Target, the phage XkdN-like tail assembly chaperone (TAC): MERKDMMTLLKRAVIQTLKEGFSISVYGERVPQKAKVPCFSVTVEETNQKRLLGRRRAVEAKLKVRYTGAEENDKKETAAAVADGLYEVLWLVGSAERFGARSMSHTMTEDGVDFFVTYGWQIIVEQQEALMERLEYNGEKVIGYEENEV

Starting binder, a 124-residue nanobody: QVQLQESGGGLVQPGSSLRLSCAASGFTFELYGMHWVRQAPGKGPEWVSSINSNGIITNYATSVKGRFSISRDNPSKTLYLQMNSLRPEDSAVYYCARAKKVINLTNSRDFDYRGQGTQVTVSS

Predicted complex (target, then binder):
């Protein structure tokens, strides 16, 4: 069974949503020196994890979507319209794996908008069986340790 | 300083064709959907056609579907309306209008700016 990287799926979903919702270039983490404007760029701003019951953890990813506008007389009006559009399109992204926004915010910049959106999912951390099988060994629980049986 | 300027209207006979143009300036044209709206004397405005910002999604009023074709050229910031098989009831002032929202996925006909219009008159 192939593993799926939820972060990669999320970034792809956000990029695709931007391409479908707007008609300008979208870049990922690598923005060319002479990137065409207007454009979006999508970067991971922050991730965090919180422990849940048992072996579950909640994962959150905060993405930054930067709009960089062209030099036009109404560039501020256009940037504001873009921010409004980002709230509308980034609320729910993806198709097979869907991600709902937990929070969204933006700041206006000199050249456009910095838009921030947080998504989340859960993961299960594997560790328990080998540790439980060794309870008799020393009467002490050893977290994350497992004797290698090849 | 958003400017929209229509051209290409005129007096033609029924069955003729015309191509209207709309030159856009003062805004980022490629981010906005666009509309054509027409208004005959003594009548309210009538929506004619819409095109999304990348030109892939187009919509038409029932009265013009199959006869009119909307298109755009984003590098030249120009919107077009090809009008074929013109009829006397197509006579109106034709306006191009900028969609109020910048997202592609809306069917809204709302607009925030329009041009001064170009007159199309179809008569024998």
């Amino acid at each position: 069974m192939e593993r799926k990287d939820m972060m990669t799926l999320l970034k792809r979903a956000v990029i695709q949503t931007l391409k479908e919702g707007f008609s300008i270039s979208v870049y990922g983490e690598r923005v060319p020196q002479k990137a065409k404007v207007p454009c979006f760029s999508v970067t991971v701003e922050e991730t965090n994890q919180k422990r849940l019951l048992g072996r579950r953890r909640a994962v959150e990813a905060k993405l930054k979507v930067r709009y960089t506008g062209a030099e036009e007389n109404d560039k501020k009006e256009t940037a504001a319209a873009v921010a409004d559009g980002l709230y509308e399109v980034l609320w729910l992204v993806g198709s097979a794996e869907r991600f709902g926004a937990r929070s969204m915010s933006h700041t206006m910049t000199e050249d456009g908008v910095d838009f921030f959106v947080t998504y989340g999912w859960q993961i299960i951390v594997e560790q328990q069986e080998a540790l439980m099988e060794r309870l008799e060994y020393n009467g002490e629980k050893v977290i994350g340790y497992e004797e290698n049986e090849v | 300083q958003v400017q929209l300027q229509e051209s290409g209207g005129g007096l033609v006979q029924p069955g003729s064709s015309l191509r209207l143009s709309c030159a856009a300036s003062g805004f980022t044209f490629e981010l906005y959907g666009m509309h054509w709206v027409r208004q005959a004397p003594g009548k309210g405005p009538e929506w004619v056609s819409s095109i999304n910002s990348n030109g892939i999604i187009t919509n038409y009023a029932t009265s013009v579907k199959g006869r009119f074709s909307i298109s755009r050229d984003n590098p030249s910031k120009t919107l077009y309306l090809q009008m074929n098989s013109l009829r006397p009831e197509d006579s109106a002032v034709y306006y191009c209008a900028r969609a109020k929202k910048v997202i592609n996925l809306t069917n809204s006909r709302d607009f925030d700016y329009r041009g001064q219009g170009t007159q199309v008159t179809v008569s024998s």

The site includes a target loop (Phe22 to Ile24) and a helix face (Glu77 to Val89), with the acidic Glu72 and Asp74 nearby. Numbering is sequential along each chain and follows no antibody scheme. All structures and binding changes here are computed predictions, unconfirmed by measurement. Each mutant is built on and compared with the working design, the best so far.

## Mutant 1

Problem: Binder Phe27, in CDR1, only grazes target Glu72 and Asp74. If we make Phe27Asn, do we lose affinity?

Solution: Yes, predicted affinity falls sharply, and we keep Phe27. The mutant has no reliable bound pose, and the faint original contacts do not explain so large a loss.

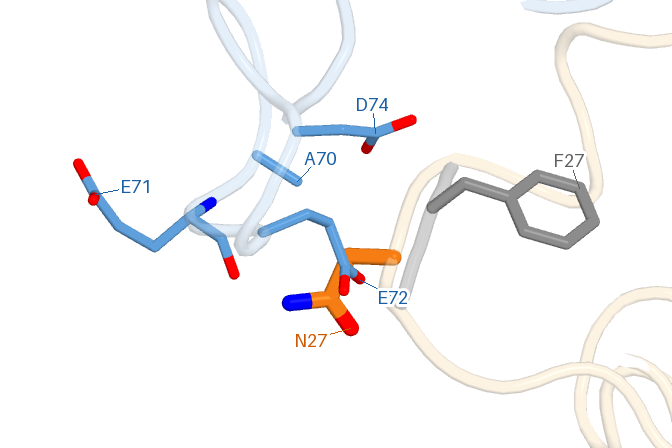
Phe27Asn overlaid on the earlier pose, with the old side chain gray, the new one orange, and target residues including Glu72 and Asp74 blue. Throughout, dashed lines are the polar contacts of just the one model drawn; only those that persist from model to model count as bonds in the text.

## Mutant 2

Problem: Binder Ile103, in CDR3, rests against target Phe22, Gly85, Glu88 and Val89. Where does Ile103Leu land relative to the working design?

Solution: About on par in predicted binding, so Ile103 stays. Leucine meets the same residues, suggesting that this patch accepts either shape of a medium aliphatic side chain.

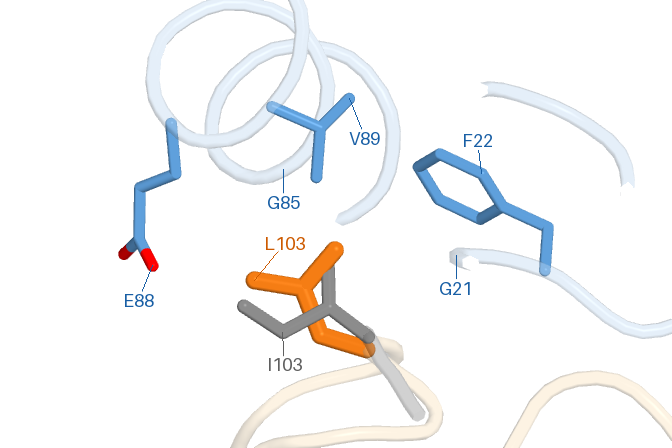
Ile103Leu with target Phe22, Gly85, Glu88 and Val89.

## Mutant 3

Problem: Binder Tyr32 (CDR1) hydrogen-bonds to target Thr78. Binder Asn104 (CDR3) bonds to the target backbone at Glu20 and Gly21 and lies against Gly21 and Phe22. Would Tyr32Ile + Asn104Tyr tighten or loosen the grip?

Solution: The prediction is a much looser grip, and we drop both edits. No dependable pose emerges. Isoleucine lacks the hydroxyl and tyrosine may crowd the target loop, but the two effects cannot be separated.

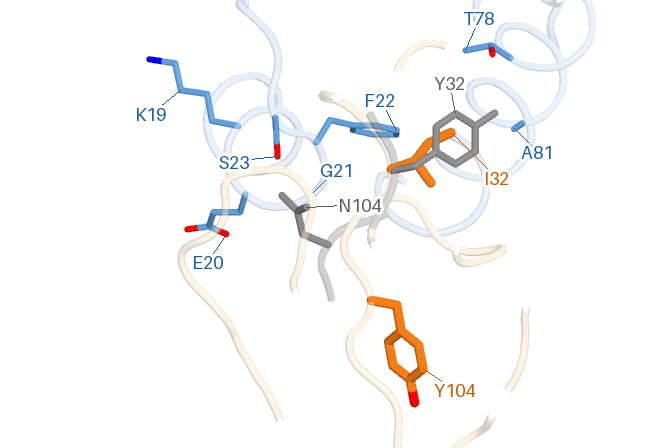
Tyr32Ile + Asn104Tyr overlaid on the earlier pose, with target Glu20, Gly21, Phe22 and Thr78.

## Mutant 4

Problem: Binder Ser53, in CDR2, hydrogen-bonds to target Ser23. How does Ser53Gly alter the interaction?

Solution: The modelled interaction is enhanced, and Gly53 joins the working design. Its backbone now bonds to target Ser23, while binder Asn54 gains packing against Ser23 and binder Leu31 reaches target Val82. Glycine's small size and flexibility may let the loop settle closer.

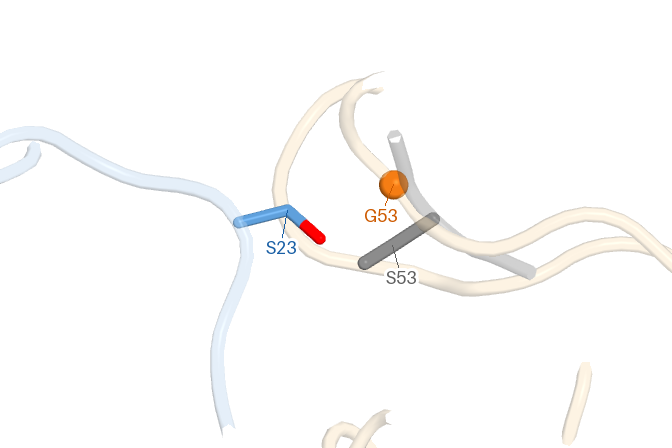
Ser53Gly with target Ser23.

## Mutant 5

Problem: Binder Ile103 touches target Phe22, Gly85, Glu88 and Val89. Does Ile103Tyr reduce affinity?

Solution: Yes, computed affinity decreases, so we keep isoleucine. Tyrosine reaches the same partners, but binder Leu31 loses target Val82. Since leucine is tolerated at 103, the larger, more polar ring may be shifting how the binder sits.

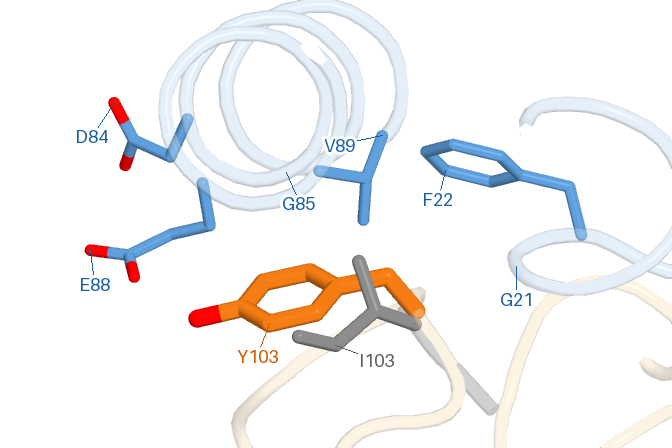
Ile103Tyr with target Phe22, Gly85, Glu88 and Val89.

## Mutant 6

Problem: Binder Val102, in CDR3, nestles against target Phe22, Ala81 and Val82. If we make Val102Ala, do we lose affinity?

Solution: Yes, predicted affinity falls, and valine stays. Alanine retains only target Ala81, probably leaving this hydrophobic patch underfilled.

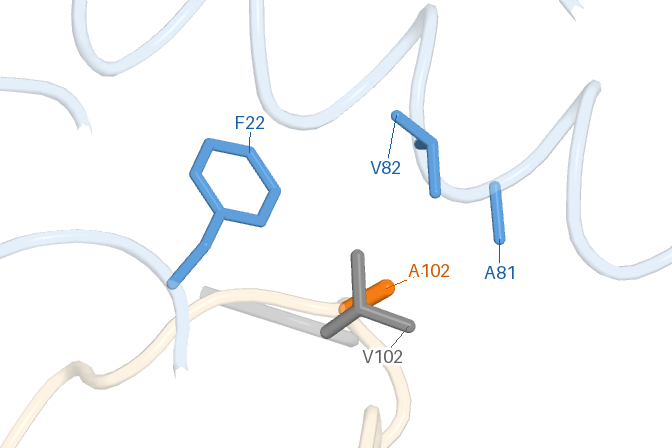
Val102Ala with target Phe22, Ala81 and Val82.

## Mutant 7

Problem: Binder Leu31 (CDR1) contacts target Ile24, Tyr67, Thr78 and Val82. Binder Asn54 (CDR2) lies against target Ser23 and makes a backbone hydrogen bond to it. Where does Leu31Pro + Asn54Pro land relative to the working design?

Solution: Far below it in the prediction, so neither edit is kept. The bound arrangement is uncertain. Proline restricts the backbone and has no amide hydrogen to donate, so either edit could disrupt its loop.

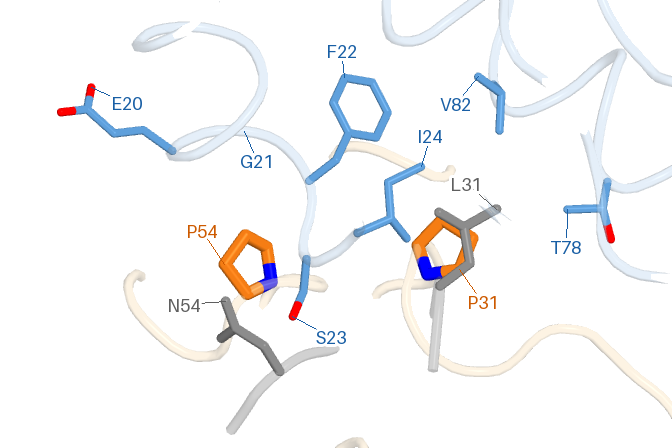
Leu31Pro + Asn54Pro with target Ser23, Ile24, Thr78 and Val82.

## Mutant 8

Problem: Binder Val102 sits against target Phe22, Ala81 and Val82. Would Val102Ile tighten or loosen the grip?

Solution: It loosens the modelled grip, and we keep valine. Isoleucine holds the same partners, but binder Leu31 parts from target Val82. The extra carbon may prop the neighbouring surfaces apart.

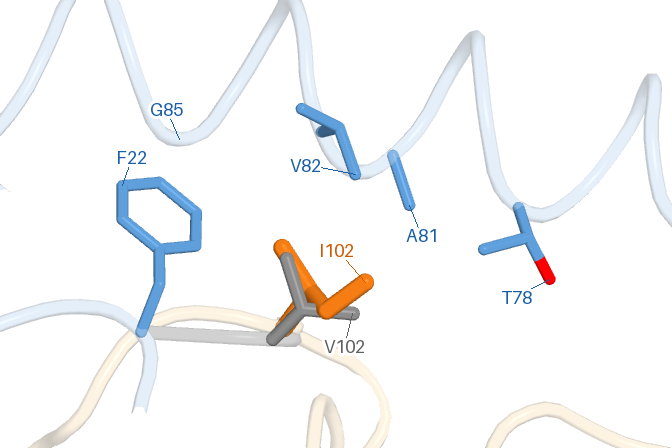
Val102Ile with target Phe22, Ala81 and Val82.

## Mutant 9

Problem: Binder Leu31 lies among target Ile24, Tyr67, Thr78 and Val82. How does Leu31Trp alter the interaction?

Solution: The predicted interaction is greatly diminished, and leucine stays. No trustworthy pose is found. Tryptophan is also hydrophobic, but its double ring is probably too bulky for this space.

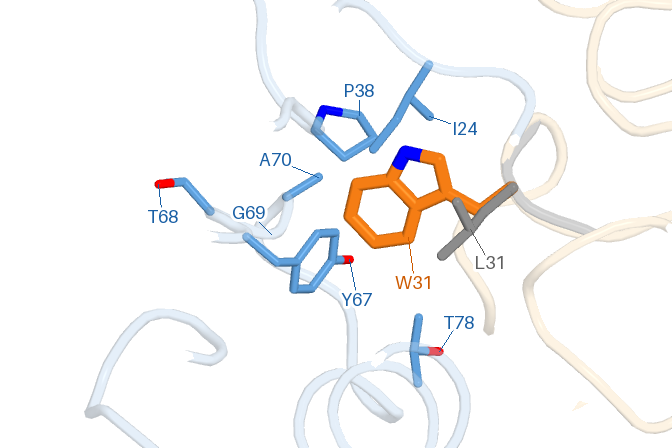
Leu31Trp overlaid on the earlier pose, with target Ile24, Pro38, Tyr67 and Thr78.

## Mutant 10

Problem: Binder Val102 faces target Phe22, Ala81 and Val82. Does Val102Lys reduce affinity?

Solution: Yes, expected affinity drops steeply, and we discard the edit. The binder cannot be placed with confidence. Lysine likely brings both excess length and an unpaired charge into a nonpolar patch.

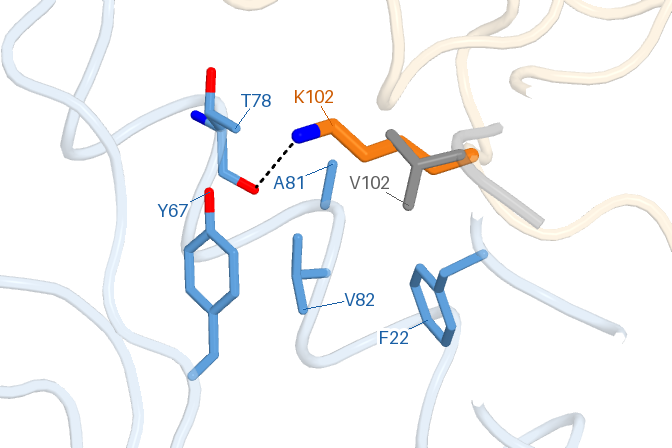
Val102Lys with target Phe22, Tyr67, Ala81 and Val82.

## Mutant 11

Problem: Binder Asn54 meets target Ser23 through packing and a backbone hydrogen bond. If we make Asn54Thr, do we lose affinity?

Solution: No, predicted affinity is roughly kept, but without a gain Asn54 stays. Threonine preserves both contacts, plausibly because a backbone bond does not need asparagine's side chain. Binder Val2 now touches target Asp74 and binder Tyr113 bonds to target Glu77, to no clear benefit.

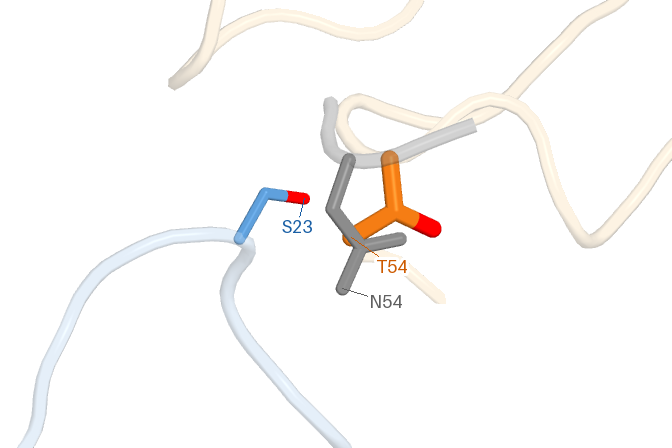
Asn54Thr with target Ser23.

## Mutant 12

Problem: Binder Val102 contacts target Phe22, Ala81 and Val82. Where does Val102Leu land relative to the working design?

Solution: Below it in computed binding, so valine remains. Leucine keeps those partners, but binder Leu31 trades target Val82 for Pro38, and binder Gly53 loses its bond to target Ser23. With smaller and larger residues both doing worse, the space appears sized for valine.

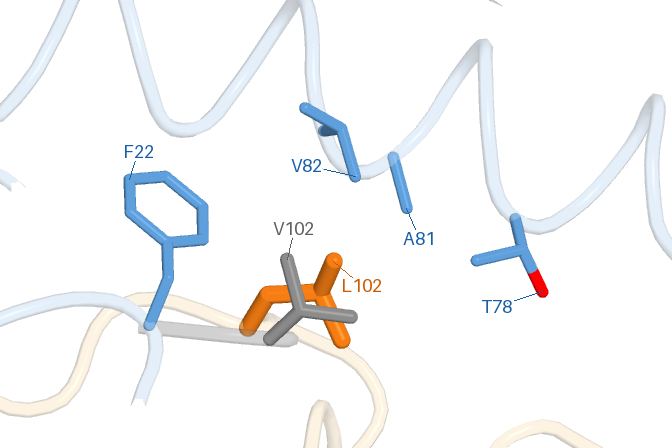
Val102Leu with target Phe22, Ala81 and Val82.

## Mutant 13

Problem: Binder Phe27 still only brushes target Glu72 and Asp74. Would Phe27Asn tighten or loosen the grip of the current working design?

Solution: It tightens the predicted grip, and Asn27 is carried forward. Asparagine itself hardly meets those residues, but its binder neighbours gain contacts: Val2 touches target Asp74, Gly26 bonds to that residue backbone to backbone, and Thr28 meets target Thr78. Removing the ring may let CDR1 approach the acidic loop.

The same edit fares badly in Mutant 1, which differs only in having Ser53. Its effect seems to depend on the background, though the contacts do not show why.

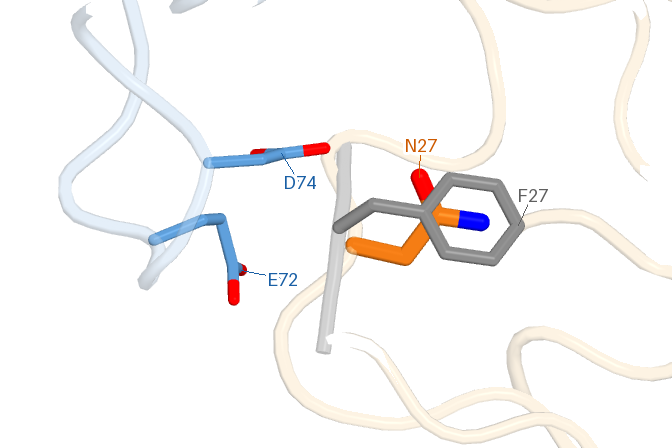
Phe27Asn with target Glu72 and Asp74.

## Mutant 14

Problem: Binder Asn54 engages target Ser23, and binder Val102 meets target Phe22, Ala81 and Val82. How does Asn54Thr + Val102Ile alter the interaction?

Solution: The modelled interaction is greatly diminished, and we keep neither edit. Both positions retain their partners, and binder Thr28 gains a bond to target Glu72. However, target Asp74 loses its packing with binder Val2 and its backbone bonds with binder Gly26 and Thr28. The single edits make Val102Ile the likelier cause, but the pairing or the Asn27 background may deepen the loss.

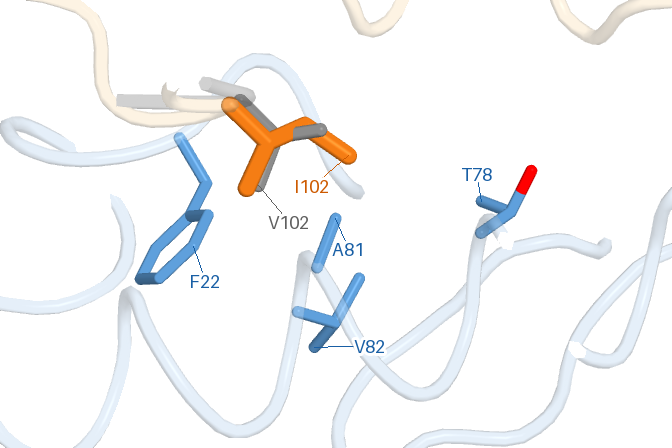
The Val102Ile edit with target Phe22, Ala81 and Val82.

## Mutant 15

Problem: Binder Leu105 and Phe111, both in CDR3, have no lasting contact with the target. Does Leu105Asp + Phe111Tyr reduce affinity?

Solution: No, predicted affinity increases, and both edits enter the working design. Neither new residue touches the target consistently, so contacts do not explain the gain. The more polar side chains might favor a suitable loop shape, but neither edit can be credited alone.

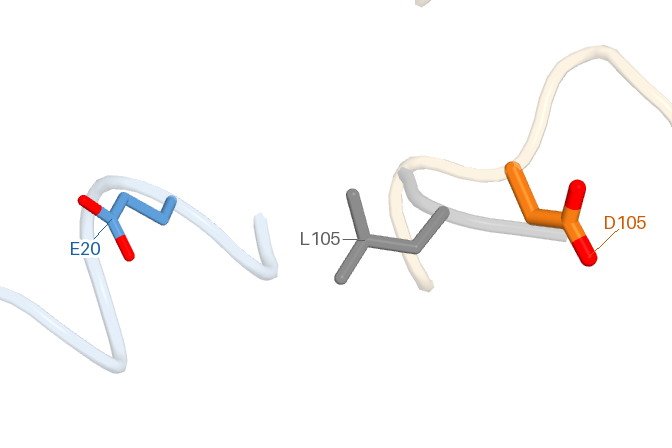
The Leu105Asp edit with target Glu20.

## Mutant 16

Problem: Binder Asn27 skims target Glu72 and Asp74, while binder Asp105 has no persistent target partner. If we make Asn27Phe + Asp105Leu, do we lose affinity?

Solution: Yes, computed affinity falls, so Asn27 and Asp105 stay. Binder Phe27 now leans on target Asp74, which loses its packing with binder Val2 and hydrogen bonds with binder Gly26 and Thr28. Binder Leu105 finds no steady partner. This fits the idea that the ring obstructs CDR1, although position 105 may contribute too.

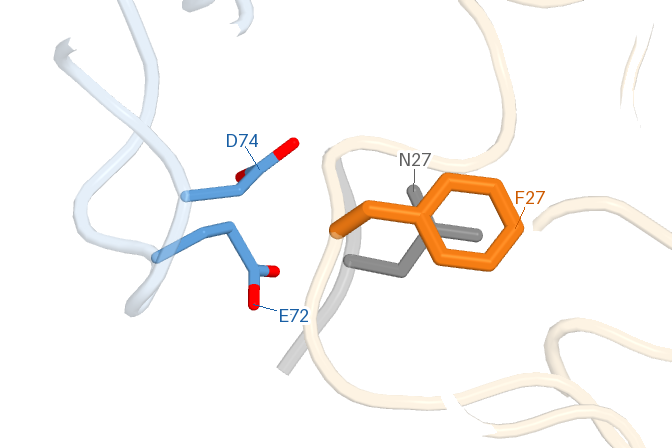
The Asn27Phe edit with target Glu72 and Asp74.

## What this target wants

The best design overall is Mutant 15, which carries Phe27Asn + Ser53Gly + Leu105Asp + Phe111Tyr and is predicted to bind far better than the start.

Final sequence: QVQLQESGGGLVQPGSSLRLSCAASGNTFELYGMHWVRQAPGKGPEWVSSINGNGIITNYATSVKGRFSISRDNPSKTLYLQMNSLRPEDSAVYYCARAKKVINDTNSRDYDYRGQGTQVTVSS

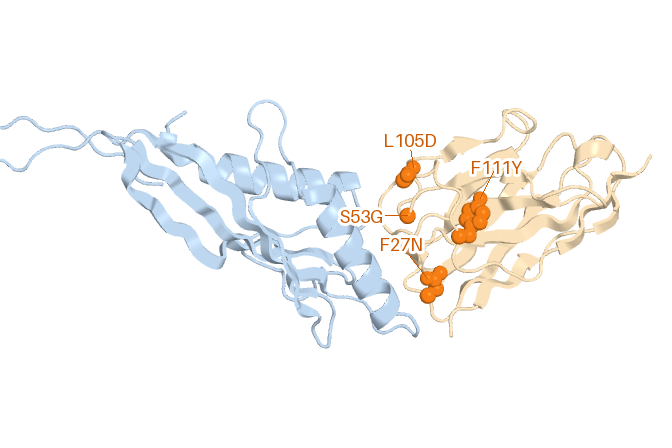
The final complex, with the target pale blue, the binder pale orange and side chains that differ from the start as orange spheres.

The predictions favor a closely fitted hydrophobic centre. On the binder, that means valine at 102 against target Phe22, Ala81 and Val82, isoleucine or leucine at 103 over target Gly85, Glu88 and Val89, and leucine at 31 against target Ile24 and Tyr67.

Around this centre they favor backbone hydrogen bonds. Binder Gly53 and Asn54 bond to target Ser23, and threonine is tolerated at 54 as a single edit. With Gly53 present, binder Asn27 appears to help its neighbours Gly26 and Thr28 bond to target Asp74. Binder Asp105 and Tyr111 are favored as a pair, despite making no steady contact.

The final model also holds hydrogen bonds from binder Tyr32 to target Thr78, binder Tyr113 to target Glu77, and binder Asn104 to target Glu20 through Ser23. Salt bridges, which no mutant tests, join binder Lys77 to target Glu72, binder Arg98 to target Asp74 and Glu77, and binder Lys101 to target Glu88.

The predictions argue against shrinking, enlarging or charging binder position 102, and against tryptophan at 31 or tyrosine at 103. They also disfavor paired prolines at 31 and 54, and Tyr32Ile + Asn104Tyr. Several weaker-ranked mutants keep their local contacts while losing others, so judge each edit across the whole interface and in the background where it will be used.